Substitutions in a minibinder against a gammaproteobacterial arylesterase

The starting design is a 71-residue minibinder with an N-terminal loop and three helices. It lays the loop and helix 1 across its target, an arylesterase from Gammaproteobacteria, with some support from helix 2. The structures are modeled, not measured, so read every effect on binding as a prediction.

Target sequence: MSQIWLSGFKSSYLAIVFGGLISLGFSVNLANAADTKVLVLGDSISAAYGIEQQQGWVYLLQTELRDESDFINASVSGETTAGGLQRLPALLKEHHPNIVVIELGGNDGLRGYPILSIRKNLQELITLSIDAGAEVLLLGMKIPPNYGKRYTEAFEQNYTQLAKQNAVPLVPFLLSSVAGVPKLMQSDGIHPTADAQPLIVQNVLPALREMLD

Starting binder: QYVTADGFRPLTEEQADFLMDAAEFVAAGKLTEEEFEELREKLREKASKFKSEEDVEVYLAQLKEQFAEAQ

Backbone model:
Amino acid sequence: MSQIWLSGFKSSYLAIVFGGLISLGFSVNLANAADTKVLVLGDSISAAYGIEQQQGWVYLLQTELRDESDFINASVSGETTAGGLQRLPALLKEHHPNIVVIELGGNDGLRGYPILSIRKNLQELITLSIDAGAEVLLLGMKIPPNYGKRYTEAFEQNYTQLAKQNAVPLVPFLLSSVAGVPKLMQSDGIHPTADAQPLIVQNVLPALREMLD
Amino acid sequence: QYVTADGFRPLTEEQADFLMDAAEFVAAGKLTEEEFEELREKLREKASKFKSEEDVEVYLAQLKEQFAEAQ
């Protein structure tokens, strides 16, 4: 009559190794999925001038893409390309965006600034964003035809030339189907109404979805 | 026909053409960016004080003459 207890010491060693590997893999995947950030650097059009903020095209686009990205709207009414350049370094450092959407130059054009100075400032905005590790979406602008073909065509060409030279996506005209439709413009003839905002979203959304893919 | 939120009237074609000519001199190094900004501000200031488009055209003709003599 003697029982021999001989085994039981070897099974606990294997369970510890499996638990550690599963936890590491799970943590890494969750961290990477959470942080697509879109910084909008714009003027009054992107700041929802003269309408409720929740009616603005940036807010509507953020709502449409809420499962894929987080938006930071850093737009300021009346902003110029030079003003945007002064703010952008701090915004890039604070937010570390994956995508920068540039909606600037309209106020520069309305004020008659030199075409090449506007282009230089827009180029620097693109360069700063790319150097910070962001992709860029450029939003094309137009100014009223009473400025004459010489100025208006040269102004518009800034956007197409910059997009081509930097190999960045371009929305050719942000206010396509909106500008020149009286019901879709505020009484100043410059700023879109609340009813125009879904159309502006339709102009931007295809390019931004492609960048998020 | 419309005025910006800051009370600035949009430029006429003649004003925009003049500023494009002046900007070519900036690009050629014949005019500084500061001198161009002074011309642009004088044009804006005079336009906001003018009573008619004819007054603006006279002022632009005077500026174009002065600019051409500066070579």
């Amino acid at each position: 009559m003697s029982q021999i207890w001989l085994s039981g010491f070897k099974s606990s060693y294997l369970a510890i190794v499996f638990g550690g590997l599963i936890s590491l893999g799970f943590s890494v995947n969750l961290a990477n999925a959470a942080d697509t950030k879109v910084l909008v650097l714009g003027d009054s059009i992107s700041a929802a001038y003269g309408i409720e903020q929740q009616q603005g095209w940036v807010y509507l686009l953020q709502t449409e893409l809420r499962d894929e990205s987080d938006f930071i709207n850093a737009s300021v009414s009346g902003e110029t390309t030079a003003g945007g350049l002064q703010r952008l370094p701090a915004l890039l450092k604070e937010h570390h965006p994956n995508i920068v959407v540039i909606e600037l130059g309209g106020n520069d054009g309305l004020r008659g600034y030199p075409i090449l100075s506007i282009r230089k400032n827009l180029q620097e905005l693109i360069t700063l964003s790319i150097d910070a590790g962001a992709e860029v979406l450029l939003l094309g602008m137009k100014i009223p035809p009473n400025y004459g073909k010489r100025y208006t065509e040269a102004f518009e060409q800034n956007y197409t030339q910059l997009a081509k030279q930097n190999a960045v996506p371009l929305v050719p005209f942000l206010l396509s189907s909106v500008a020149g439709v009286p019901k879709l413009m505020q009484s100043d003839g410059i700023h879109p109404t609340a009813d125009a905002q879904p159309l502006i979203v339709q102009n931007v959304l295809p390019a931004l979805r492609e960048m998020l893919d | 026909q419309y005025v910006t939120a800051d009370g600035f009237r949009p430029l006429t074609e003649e004003q925009a053409d003049f500023l494009m000519d002046a900007a070519e001199f900036v690009a050629a190094g014949k005019l500084t960016e500061e001198e161009f900004e002074e011309l642009r501000e004088k044009l804006r200031e005079k336009a906001s004080k003018f009573k008619s488009e004819e007054d603006v055209e006279v002022y632009l003709a005077q500026l174009k003459e002065q600019f051409a003599e500066a070579q």

In the binder's loop, Asp6 forms a salt bridge with target Arg111, Phe8 rests on target Leu110, and Leu11 makes backbone hydrogen bonds to target Asn146 and Tyr147. In helix 1, binder Ala16 and Met20 lie against target Tyr151, while binder Asp17, Asp21 and Glu24 gather around target Arg150. From helix 2, binder Phe36 and Arg40 reach target Pro114 and Tyr113, respectively. This design is the first baseline, and each mutant is built on and compared with the best design so far.

1. p.Leu11Met + p.Glu24Arg ranks far worse than the baseline. The mutant has no reliable modeled placement, so only the old contacts offer clues. Binder Leu11 lies against target Tyr147, and binder Glu24 pairs with target Arg150. Putting one arginine opposite another is a plausible cause, though the methionine may contribute.

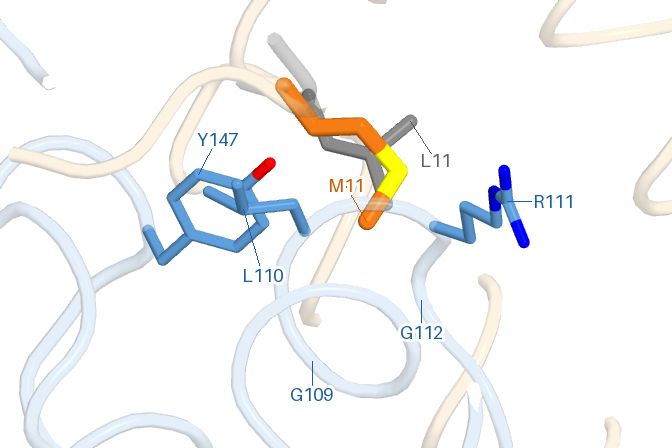
Binder p.Leu11Met near target Leu110, Arg111 and Tyr147, with the old side chain in gray, the new one in orange and target residues in blue. The close-ups each come from a single predicted structure, whose polar contacts are dashed; only those that persist from model to model count as bonds in the text.

2. p.Tyr2Phe + p.Arg40Val scores below the baseline, again without a dependable pose. Binder Tyr2 only grazes target Asn146 and Asp188, whereas binder Arg40 hydrogen-bonds to the backbone of target Arg111. Valine's side chain cannot make that bond, and its beta branching suits helices poorly, but the pair does not reveal which change matters.

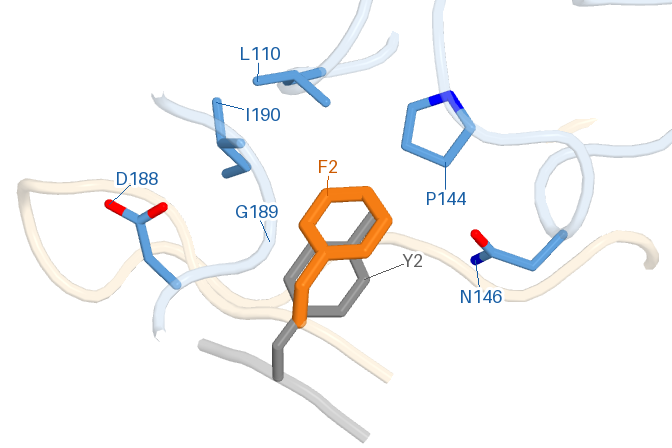
Binder p.Tyr2Phe with target Asn146, Asp188 and Ile190.

3. p.Pro10Gln + p.Gln62Met ranks better and becomes the baseline. In the binder's loop, Gln10 keeps proline's contact with target Tyr147 and adds a hydrogen bond to target Asn146, a natural partner for an amide. Binder position 62, in helix 3, has no lasting target contact before or after. That makes Gln10 the likelier contributor, although it is not tested alone.

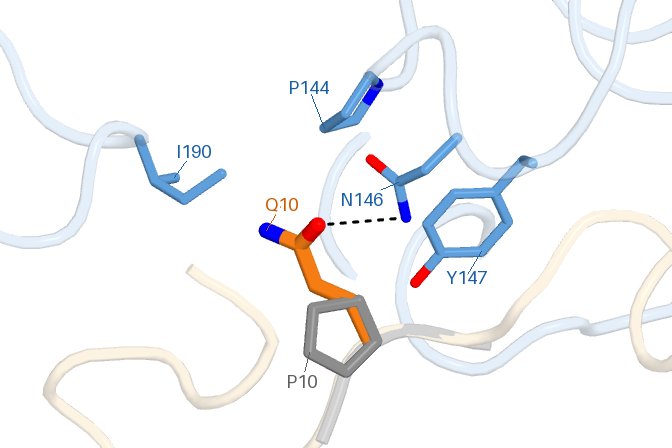
Binder p.Pro10Gln with target Asn146 and Tyr147.

4. p.Glu24Trp + p.Glu37Met is strongly disfavored by the calculation, and no trustworthy complex emerges. Tryptophan replaces the binder's Glu24 salt bridge to target Arg150 with a bulky neutral ring, while binder Glu37 in helix 2 has only a glancing contact with target Tyr113 to lose. Together with mutant 1, this suggests that the acid at position 24 matters.

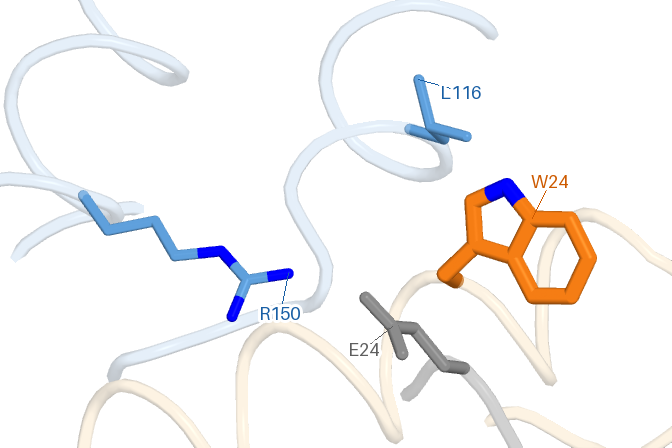
Binder p.Glu24Trp with target Leu116 and Arg150.

5. With p.Gln10Ile + p.Gln66Glu, predicted affinity is lower. Binder Ile10 sits against target Tyr147 and Ile190 but gives up the hydrogen bond to target Asn146. Binder position 66 in helix 3 makes no consistent contact in either form. The lost bond, a beta-branched residue in the loop or the added charge could each play a part.

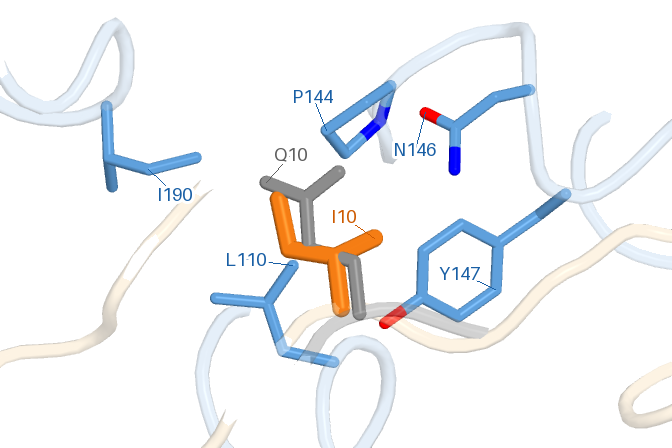
Binder p.Gln10Ile with target Asn146, Tyr147 and Ile190.

6. p.Arg40Met + p.Lys51Met scores far above the baseline, and both substitutions are carried forward. Neither methionine does much directly: binder Met40 loses arginine's contacts with target Arg111 and Tyr113, and Met51, in a binder loop, merely brushes Arg111. Instead, the pose shifts. Binder Phe36 leaves target Pro114, while in helix 3, Asp55 gains a salt bridge to target Arg111 and Val58 settles against target Tyr113. Removing positive charges may let helix 3 take over from helix 2, but the effect belongs to the pair.

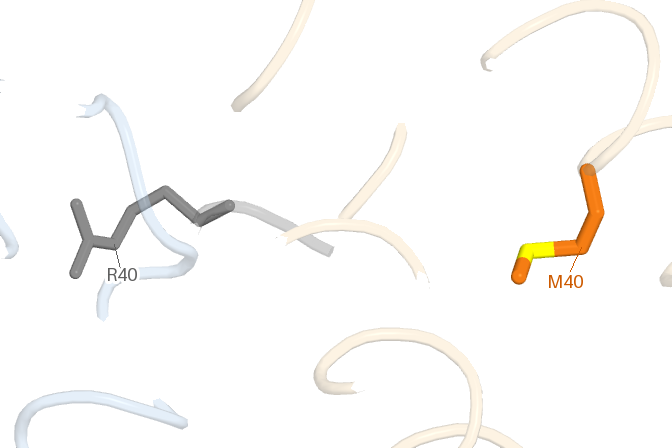
Binder p.Arg40Met, with the old binder laid onto the new pose and no target residue near enough to draw.

7. p.Thr4Glu + p.Tyr59Phe ranks level with the new baseline and is not kept. In helix 3, binder Phe59 retains tyrosine's contacts with target Tyr113 and Pro114 and adds Gly112, suggesting that the ring suffices without its hydroxyl. In the loop, binder Glu4 loses threonine's faint contact with target Asp188 and Ile190. A new hydrogen bond from binder Asp55 to target Tyr113 brings no net gain.

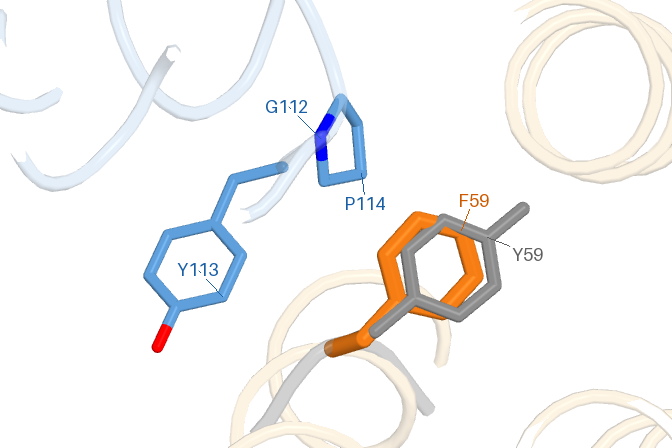
Binder p.Tyr59Phe with target Gly112, Tyr113 and Pro114.

8. The calculation disfavors p.Tyr2Ile + p.Ala16Phe. In helix 1, binder Phe16 keeps alanine's contacts with target Tyr147 and Tyr151 and also reaches Gly112 and Ile143. However, target Asn146 loses its contact with binder position 2 and its hydrogen bonds with binder Gln10 and Leu11. The large ring may displace the loop, or the loop may need Tyr2. Either way, the new contacts do not compensate.

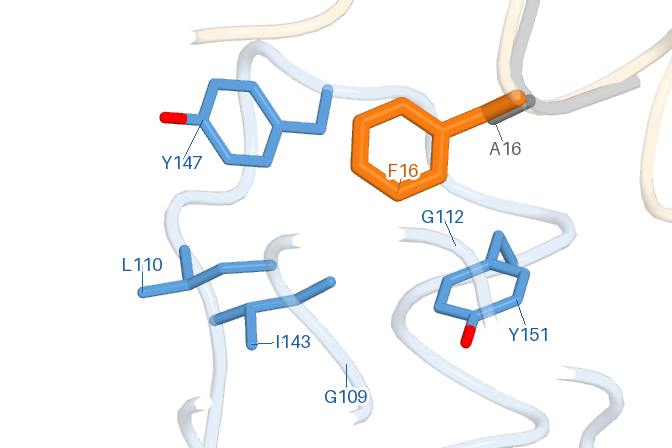
Binder p.Ala16Phe with target Gly112, Ile143, Tyr147 and Tyr151.

9. p.Val58Ala + p.Gln66Glu leaves predicted affinity essentially unchanged, so the baseline stands. Binder Ala58 still meets target Tyr113 despite its smaller size. Binder Gln66 by now hydrogen-bonds to target Ser117, and glutamate keeps that bond and adds one to the serine's backbone. Binder Ala23 loses touch with target Pro114, so small gains and losses may cancel.

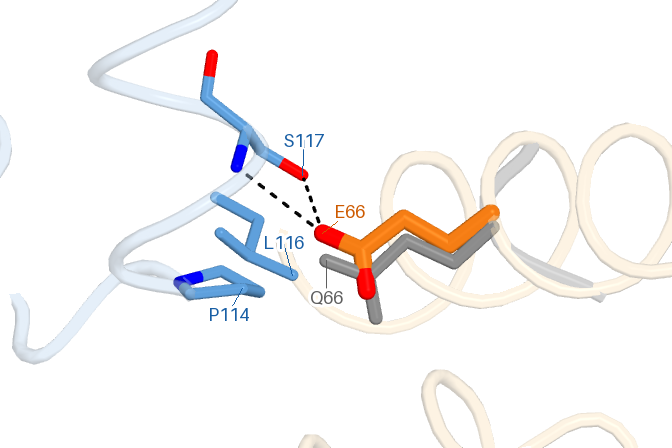
Binder p.Gln66Glu with target Pro114, Leu116 and Ser117.

10. p.Glu13Phe + p.Met51Glu ranks far worse and cannot be placed reliably. Binder Glu13, at the start of helix 1, shares a backbone-to-backbone hydrogen bond with target Asn146 and lies against target Tyr147 and Gly148. A phenyl ring might crowd that close approach. Glu51 also adds a charge where methionine only skims target Arg111, and the two effects cannot be separated.

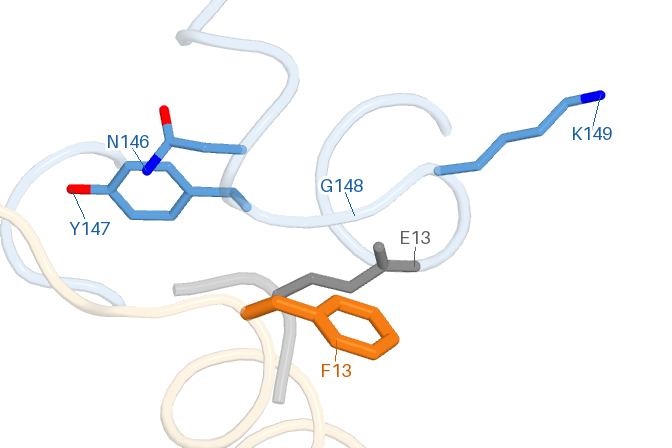
Binder p.Glu13Phe with target Asn146, Tyr147 and Gly148.

11. Predicted affinity is lower for p.Phe8Trp + p.Leu19Ser. Binder Trp8 covers target Leu110 and Arg111, as phenylalanine does. In helix 1, Ser19 trades leucine's packing against target Gly112 for a hydrogen bond to its backbone. Glycine leaves room for a nonpolar neighbor to come close, so the polar contact may be a poor exchange, though the larger ring at position 8 could also cost something.

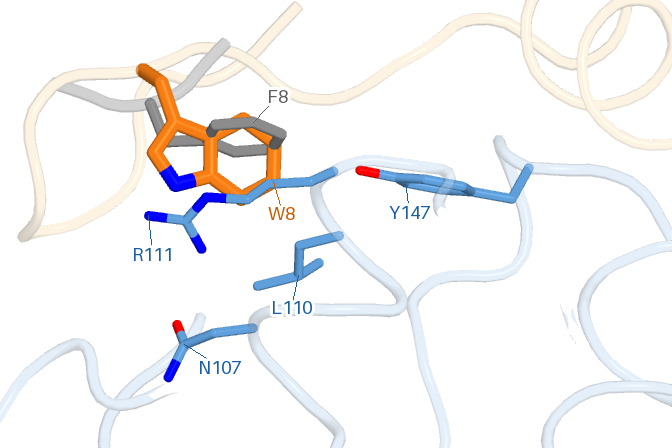
Binder p.Phe8Trp with target Leu110 and Arg111.

12. p.Glu13Pro + p.Leu19Pro scores far below the baseline, with no credible pose. Both sites are in binder helix 1, where Glu13 bonds to target Asn146 and Leu19 covers target Gly112. Proline lacks a backbone NH and tends to kink a helix when placed within it, so these substitutions probably disturb the backbone that presents those contacts.

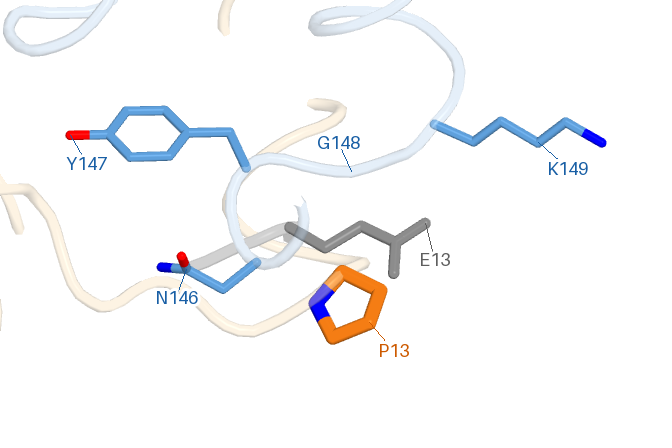
Binder p.Glu13Pro with target Asn146, Tyr147 and Gly148.

13. p.Ala5Leu + p.Asp17Glu scores about the same and is not adopted. In the loop, binder Leu5 loses alanine's contact with target Asp188. In helix 1, the longer Glu17 only grazes target Arg150, where aspartate forms a salt bridge. The contacts do not explain why these losses cost so little, though binder Asp21 and Glu24 may be enough to satisfy the arginine.

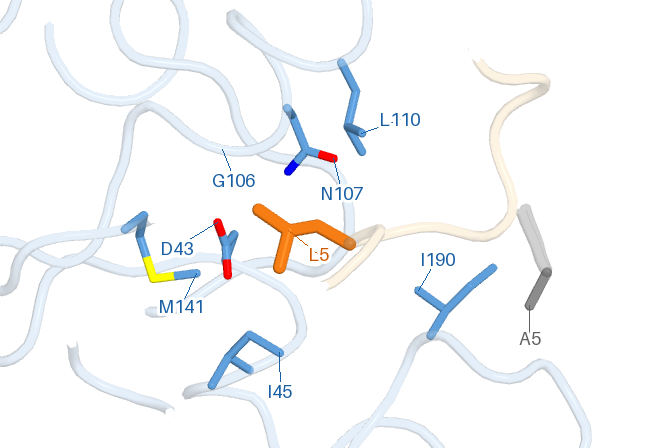
Binder p.Ala5Leu, with the old binder laid onto the new pose, near target Asn107, Leu110 and Ile190.

14. p.Glu13Thr + p.Glu65Tyr is neither favored nor disfavored, and the baseline stays. Binder Thr13 preserves the backbone bond with target Asn146 and adds hydrogen bonds to the backbones of target Asn146 and Gly148. In helix 3, Tyr65 leans on target Lys120, but the lysine's salt bridges with binder Glu65 and Glu69 are gone. A gain at one site may offset a loss at the other.

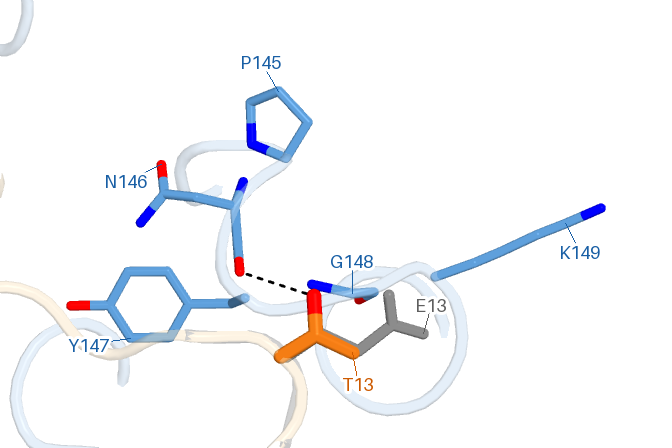
Binder p.Glu13Thr with target Asn146, Tyr147 and Gly148.

15. p.Gln10Leu + p.Gln66Glu ranks about even with the baseline and is not kept. Binder Leu10 stays against target Tyr147 without bonding to Asn146, Glu66 again adds a bond to the backbone of target Ser117, and binder Leu63 gains contact with target Pro114. The Gln10 hydrogen bond therefore looks replaceable here. The poorer result of mutant 5 may reflect isoleucine's shape, or the earlier pose in which Glu66 has no partner.

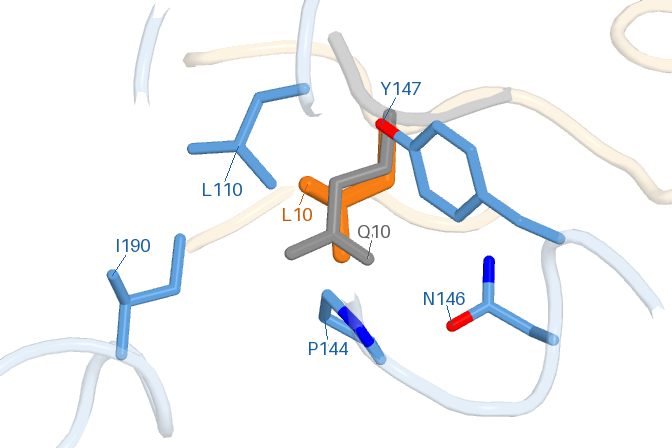
Binder p.Gln10Leu with target Asn146, Tyr147 and Ile190.

The best design overall is mutant 6, which carries p.Pro10Gln + p.Arg40Met + p.Lys51Met + p.Gln62Met. It ranks far better than the start, and its interface is predicted with confidence. Binder Met62, which has no partner when introduced, now lies against target Tyr113, Pro114 and Ser117.

Final binder: QYVTADGFRQLTEEQADFLMDAAEFVAAGKLTEEEFEELMEKLREKASKFMSEEDVEVYLAMLKEQFAEAQ

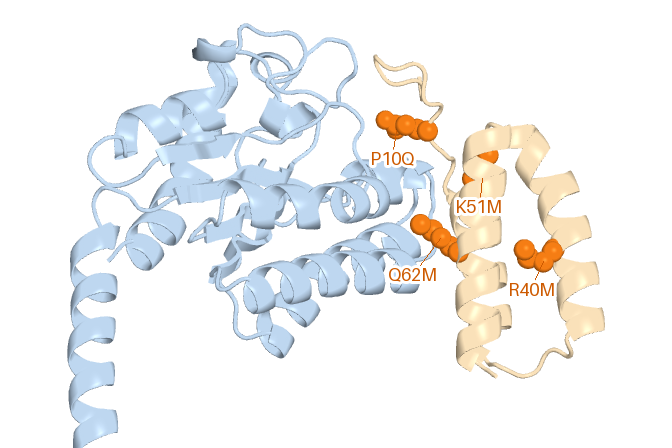
The final complex, with the target in pale blue, the binder in pale orange and side chains that differ from the start as orange spheres.

Against this target, the predictions favor a binder whose backbone at positions 11 and 13 hydrogen-bonds to the target's Asn146 and Tyr147 segment. Glutamine or leucine fits at binder position 10, and glutamate or threonine at 13. Along helix 1, they favor a small residue at 16 against target Tyr147 and Tyr151, nonpolar side chains at 19 and 20, and acids facing target Arg150, with the best evidence for Glu24.

They also favor engaging the target with helix 3, a pose that appears with methionines at binder positions 40 and 51. It puts an acid at 55 beside target Arg111, nonpolar or aromatic residues at 58, 59 and 62 over the target's Tyr113 and Pro114 patch, a hydrogen-bonding residue at 66 by target Ser117, and acids at 65 and 69 by target Lys120. The changes to avoid, each seen only alongside another substitution, are replacing the acid at 24, putting large rings at 13 or 16, enlarging Phe8 while making position 19 small and polar, and placing prolines in helix 1.